Designing a minibinder for a gamma-butyrobetaine hydroxylase-like domain

The target is a gamma-butyrobetaine hydroxylase-like N-terminal domain-containing protein from Chloroflexota, possibly shown here as a single domain.

Target sequence: MSMTPQYSGNSAAPTQVDMTGTGVQITWDNGQVCTYPYRYLRLQCACAACVEEMTGRAILNVAQVPDDIIAADHLMVGKYAIQFLWTDGHDSGIYPYEMLLKLAVKDDAVICDDQS

Its site combines strand residues A72 to L75 and Q83 to W86 with loop residues I70, T87, G89 and D91, mixing hydrophobic side chains with acidic ones.

The starting minibinder, 88 residues long: SPPRRFVRTMREFKKLPIPDVVRRKLDEAIRIVQSSELSNREKDRALFTVIRQIFAEAAKQPRETRLRLFEIIKVIWRMARIFAALAQ

Predicted structure:
Amino acid sequence: MSMTPQYSGNSAAPTQVDMTGTGVQITWDNGQVCTYPYRYLRLQCACAACVEEMTGRAILNVAQVPDDIIAADHLMVGKYAIQFLWTDGHDSGIYPYEMLLKLAVKDDAVICDDQS
Amino acid sequence: SPPRRFVRTMREFKKLPIPDVVRRKLDEAIRIVQSSELSNREKDRALFTVIRQIFAEAAKQPRETRLRLFEIIKVIWRMARIFAALAQ
């Protein structure tokens, strides 16, 4: 986890989003730079094709997400979320900033460093 | 205009070393964007069908060609997103 603790109530917006060789790198306006590995982030998709609406159970078959998946492109959605175009042809996932920040705090897969 | 820029860009992409099947998909993308009969929502959906087809072809290609096809897909996707926004 980041050496700088993050607490509940943290609200931030991206100032930069980069598709790097290993993952989506987001520079947050709170001073953090977080890298979300591609396959990890793809597996977090919460859209209706990936998650059962009534139960919250995952529909997405992990084995069907390629090991070499990347995000080919992204677009900002309003002032609250990011949409990705995945190389498996999936683009229906909307990732709220709140969700992305929670993943950065709670999941060791997301590597965050302080902005230099 | 975004549609005219798109058509010009697709025509430039057709000159690149890409599979003939993809070259034909770029022609289809041009026809979709230029259609007077499709709604904005129908253009969005039809362009995304083209995108999925090019992704499927890209999976069969060596890295250099695959990366070239990804650049093409990005341009088509951005156009589809414009039609999606206009449909709302």

The binder meets this surface with F48 and F55 on helix 3, and F70, K74, W77, R78 and R81 on helix 4. Every structure here is a computed model, and binding effects are predicted from those models, not measured. All substitutions are in the binder, and each design is compared with its parent, the best design so far.

1. What happens when F48L is combined with R78N? Prediction: The design scores far below the parent. F48 lies against target L85, G89 and D91, while R78 forms a salt bridge with target D73 and a hydrogen bond to the backbone of target H74. Both replacements are smaller, and asparagine has no charge to pair with an aspartate. No reliable pose emerges, so neither substitution can be singled out.

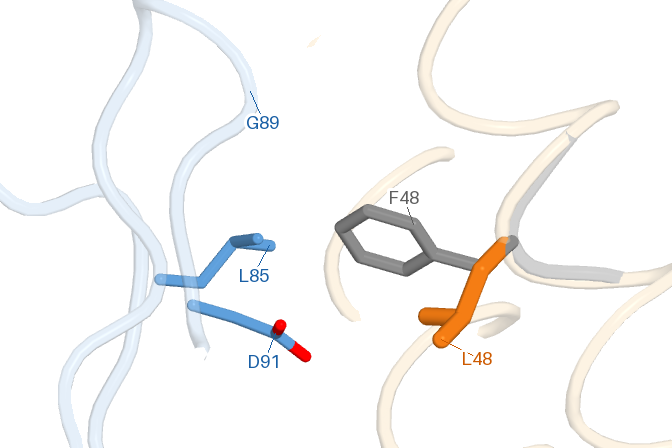
F48L is overlaid on the parent's pose, with the old side chain gray, the new one orange and target L85, G89 and D91 blue. These views use one predicted model apiece and draw its polar contacts as dashes; the text follows the consensus of the predictions, so the two can differ.

2. How does the binder fare with F48E and R63P? Prediction: Predicted affinity falls sharply, and the binder's placement is uncertain. Glutamate would put a negative charge where F48 meets target L85 and the acidic D91. R63 has no consistent contact with the target, but a proline there could disturb helix 4, so either substitution may contribute.

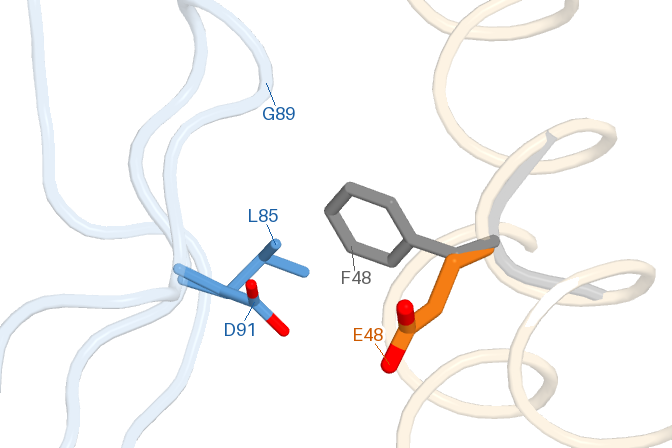
F48E is laid onto the parent's pose beside target L85, G89 and D91.

3. What is the effect of W77N with R81Y? Prediction: The predicted effect is strongly negative, with no dependable model of the complex. W77 spreads over the target's strands, including L75 and L85, and hydrogen-bonds to target D91. R81 touches target L75 and hydrogen-bonds to target Q83. Asparagine probably covers too little surface, and tyrosine lacks arginine's flexibility and charge.

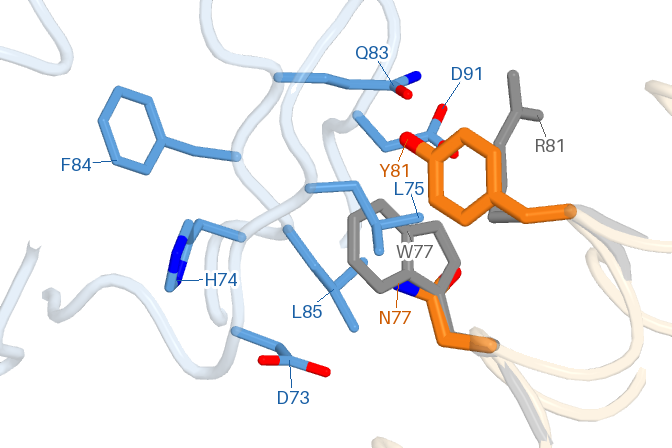
W77N and R81Y are overlaid on the parent's pose near target L75, Q83, L85 and D91.

4. Where does a design with F55T and R78Y stand? Prediction: It is predicted to bind much worse. In the parent, F55 rests on target L85, T87 and G89, a patch that the short threonine would struggle to span. R78Y also removes the charge that pairs with target D73. Both explanations are inferences, since the new design cannot be placed reliably.

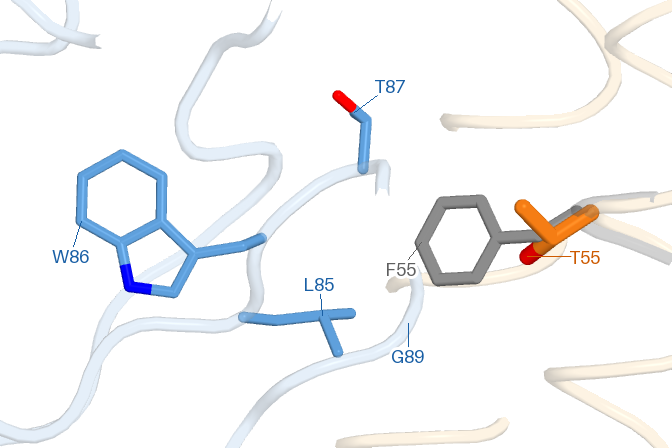
F55T appears in the parent's pose with target L85, W86, T87 and G89.

5. What if K74F and R78Y put two more aromatic rings on helix 4? Prediction: The pair scores well below the parent and gives no trustworthy pose. K74 lies against target A72 and D73, the aspartate that R78 also engages. The rings may crowd this area, and they remove two positive charges from beside an acidic residue.

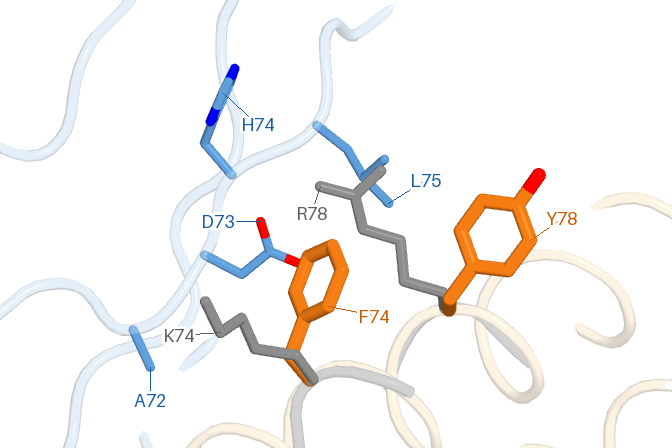
K74F and R78Y are set in the parent's pose alongside target A72, D73, H74 and L75.

6. What does F48M do alone? Prediction: Predicted affinity rises sharply, and this design becomes the parent. F48 touches target L85, G89 and D91, whereas M48 touches only D91. Elsewhere, binder F55 gains contact with target W86, and binder R81 trades its hydrogen bond to target Q83 for a salt bridge with target D91. The slimmer, flexible methionine may let its neighbours settle more favorably, even as its own footprint shrinks.

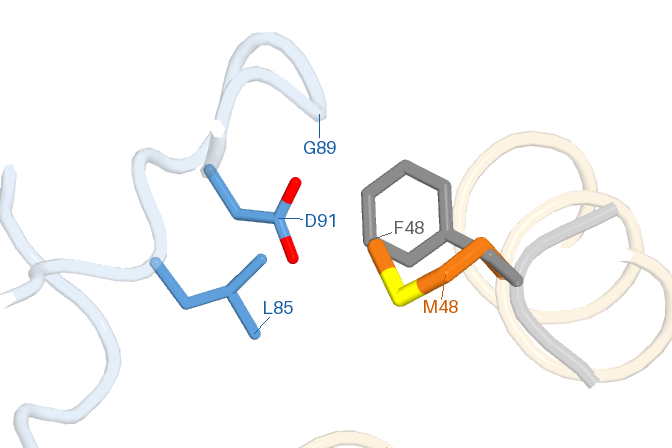
F48M is shown with target L85, G89 and D91.

7. How does W77Y compare with the new parent? Prediction: It scores far lower, and no convincing pose is found. Tyrosine is aromatic and can donate a hydrogen bond, but its ring is smaller and its donor sits elsewhere. It probably cannot both cover the target's strands and meet target D91 as tryptophan does.

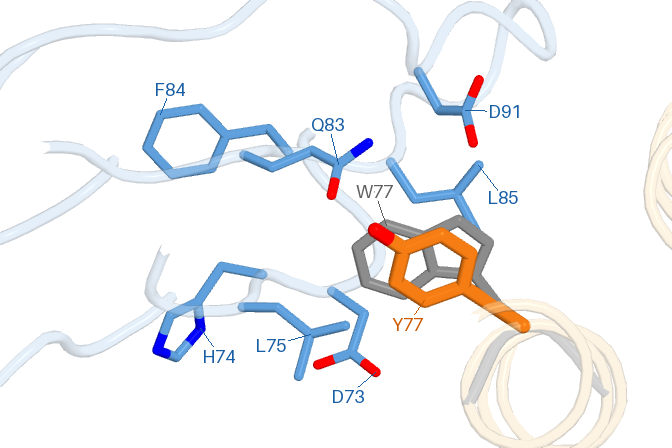
W77Y is overlaid on the parent's pose among target L75, Q83, F84, L85 and D91.

8. What follows from R52T together with W77F? Prediction: Binding is predicted to be much worse, with the pose left unresolved. In the parent, R52 on helix 3 hydrogen-bonds to the backbone of target G89, probably beyond threonine's reach. Phenylalanine keeps a ring at position 77 but has no donor for target D91. The two effects cannot be separated here.

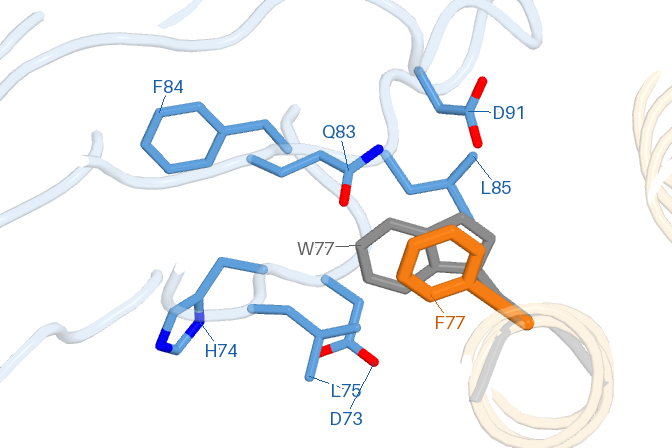
W77F is placed in the parent's pose against target H74, L75, L85 and D91.

9. How do M48R and W77V perform together? Prediction: Predicted affinity drops steeply. Arginine might seem a natural partner for target D91, which M48 touches, but there is no credible pose to show such a pairing. Valine offers little of tryptophan's surface and no side-chain hydrogen bond, so any benefit from the arginine could be hidden.

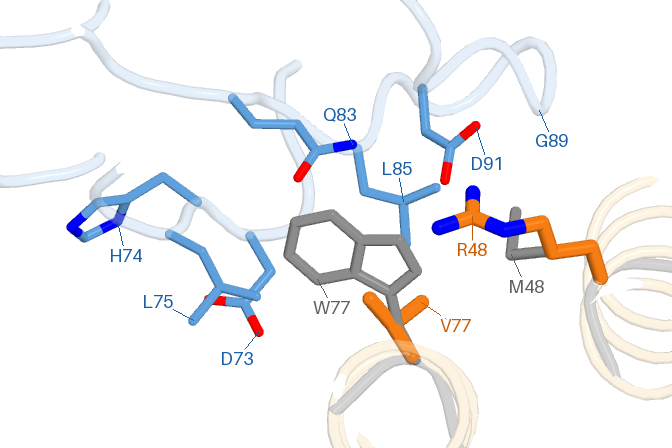
W77V and M48R are laid onto the parent's pose near target L75, L85, G89 and D91.

10. What happens when F55K accompanies W77Y? Prediction: The design scores far below the parent and has no settled placement. F55 now lies across target A72, L85, W86, T87 and G89, where a charged lysine seems a poor match. W77Y is heavily penalized alone, however, so this result says little about F55K itself.

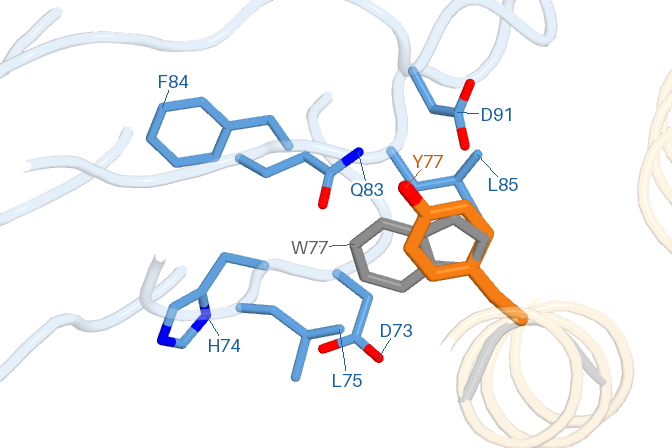
W77Y is drawn in the parent's pose with target D73, L75, L85 and D91.

11. What is the result of K74N with R78A? Prediction: The predicted effect is large and negative, and the bound arrangement is unclear. Both positive charges beside target D73 disappear, and alanine cannot reproduce the hydrogen bond from R78 to the backbone of target H74. Small replacements thus fare poorly, as do the bulky ones in design 5, suggesting that the lost polar interactions matter.

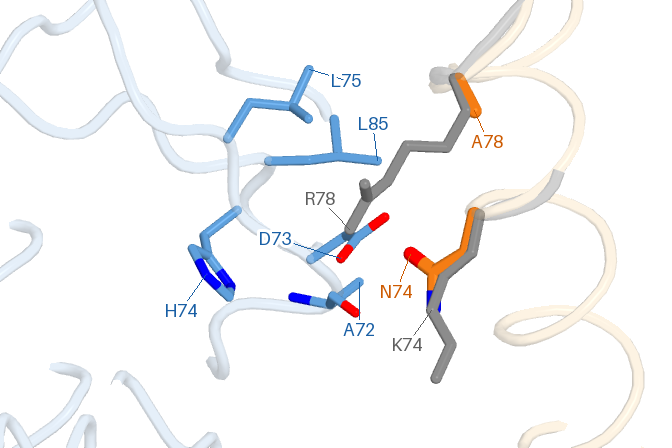
K74N and R78A are overlaid on the parent's pose by target A72, D73, H74 and L75.

12. How does the interface respond to F55P and K74R? Prediction: The design is predicted to bind far worse. R74 gains a salt bridge with target D73, but P55 loses the phenylalanine's patch and touches only target D88. Binder R52 also loses its hydrogen bond to target G89, and W77 its contact with target F84. Lost packing and a proline within helix 3 plausibly outweigh the added charge pair.

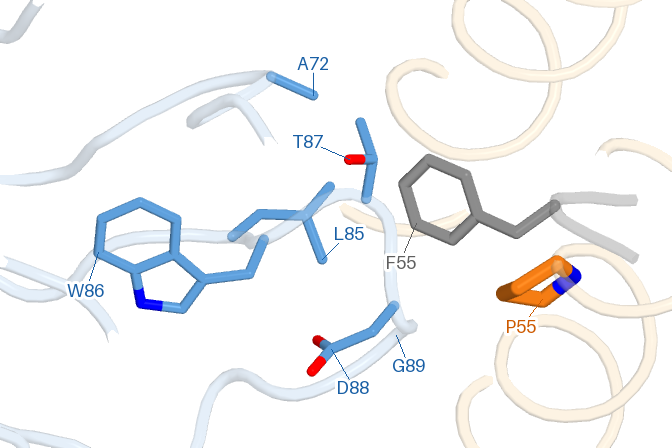
F55P is shown with target A72, L85, W86, T87, D88 and G89.

13. What does W77N do by itself? Prediction: Predicted affinity falls a long way. The binder adopts a different pose, in which N77 touches target I70 and hydrogen-bonds to the backbone of target G21. None of the tryptophan's contacts survives at this position, suggesting that its broad ring system helps hold the binder over the strands.

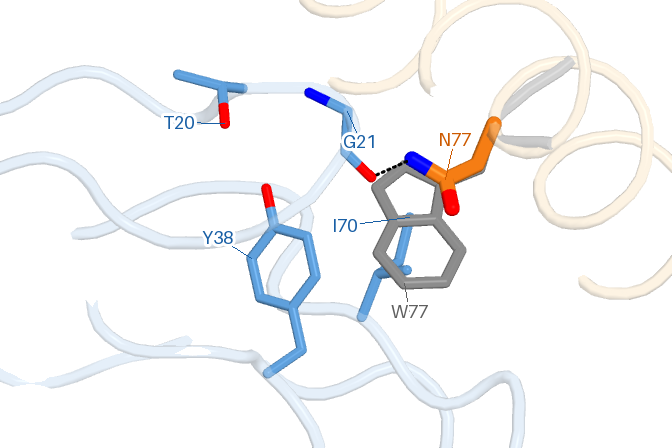
W77N is shown with the parent laid onto the variant's pose, near target T20, G21, Y38 and I70.

14. How does F55H affect the design? Prediction: It scores far below the parent, without a reliable pose. Histidine retains a flat ring but is smaller and more polar, which probably suits the surface around target A72, L85 and W86 poorly. Because this substitution comes alone, it shows that position 55 matters in its own right.

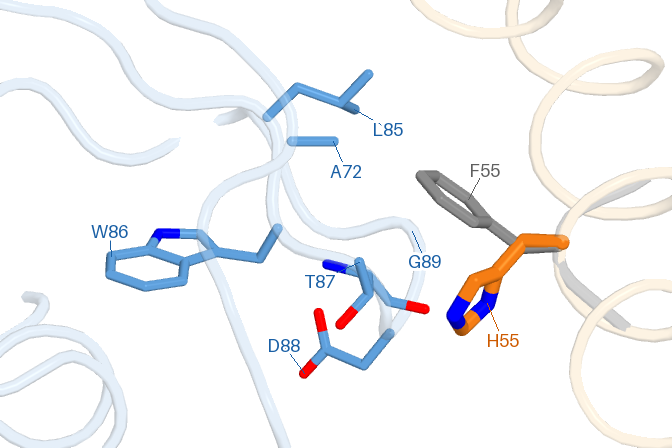
F55H is overlaid on the parent's pose beside target A72, L85, W86 and T87.

15. What comes of pairing R52M with R81N? Prediction: The predicted effect is strongly negative, and the model of the complex is uncertain. Methionine cannot donate the hydrogen bond that R52 makes to the backbone of target G89. The short, neutral asparagine cannot replace the salt bridge from R81 to target D91. Either loss, or both, could be responsible.

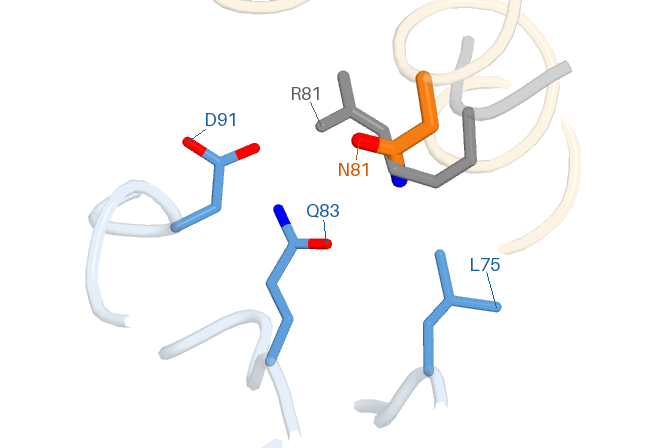
R81N is shown near target L75, Q83 and D91.

16. Where do F70Y and R81K leave the design? Prediction: It scores above the parent, and both substitutions are carried forward. Y70 rests on target I70 and T87 just as F70 does, while K81 preserves arginine's contact with target L75 and its salt bridge with target D91. These unchanged contacts do not explain the gain, and neither substitution can be credited alone.

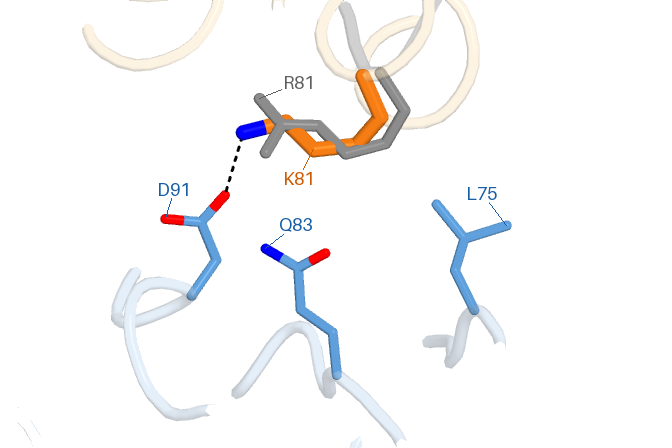
R81K is shown near target L75, Q83 and D91.

17. What difference does Y70L make? Prediction: Predicted affinity stays about the same, and the parent keeps Y70. Tyrosine lies against target I70 and T87, whereas leucine only grazes T87. Since giving up this packing costs so little, position 70 probably contributes little to the interface.

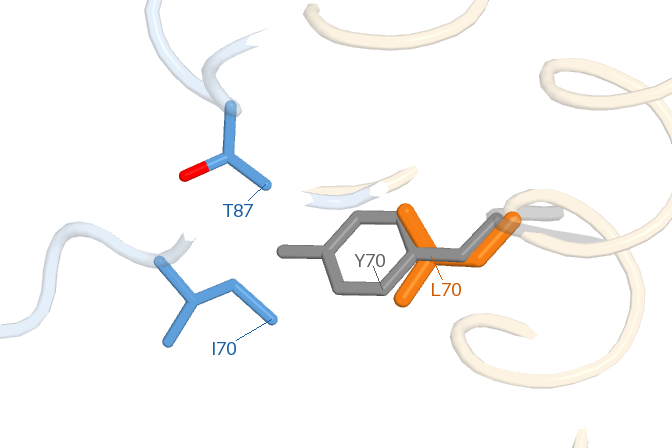
Y70L is shown beside target I70 and T87.

18. How does the design fare with K74G? Prediction: It is predicted to bind worse, so K74 stays. Lysine rests against target A72 and D73, while glycine hardly reaches D73. On helix 3, binder R52 also loses its hydrogen bond and packing with target G89. Removing the side chain, or loosening helix 4 with glycine, may shift how both helices sit.

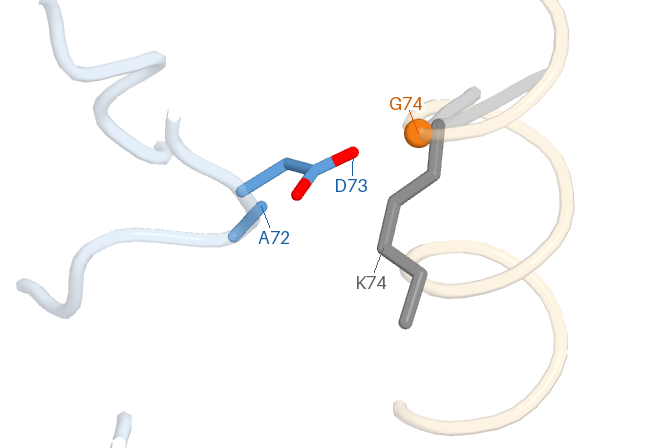
K74G is shown beside target A72 and D73.

The best design overall is design 16, which carries F48M, F70Y and R81K. It scores far above the starting design, and its interface is modelled with confidence.

Final sequence: SPPRRFVRTMREFKKLPIPDVVRRKLDEAIRIVQSSELSNREKDRALMTVIRQIFAEAAKQPRETRLRLYEIIKVIWRMAKIFAALAQ

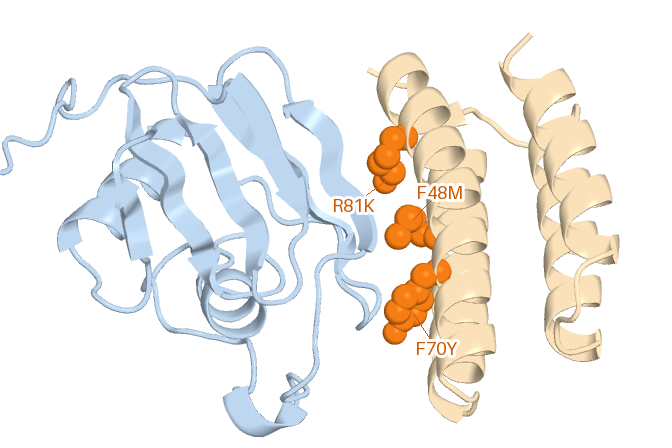
The whole final complex shows the target in pale blue and the binder in pale orange, with side chains that differ from the start as orange spheres.

For this target, the predictions favor an aromatic centre bordered by positive side chains. The centre is binder W77, which covers the strands and hydrogen-bonds to target D91, together with binder F55 over target L85 to T87. Single substitutions support both choices, since even W77Y and F55H carry large predicted penalties. At binder position 48, flexible methionine is strongly preferred to phenylalanine.

Around that centre, the favored binder places K74 and R78 by target D73, K81 by target D91, and R52 at the backbone of target G89. Of these, only position 74 is changed alone, so the case for the others rests on contacts and paired substitutions. Arginine and lysine both make the salt bridge from position 81, and position 70 accepts tyrosine or leucine about equally.

The predictions argue against shrinking W77, making position 55 polar, or stripping positive side chains from beside the target's aspartates. More tentatively, they also disfavor proline in the interface helices and an acidic residue at position 48.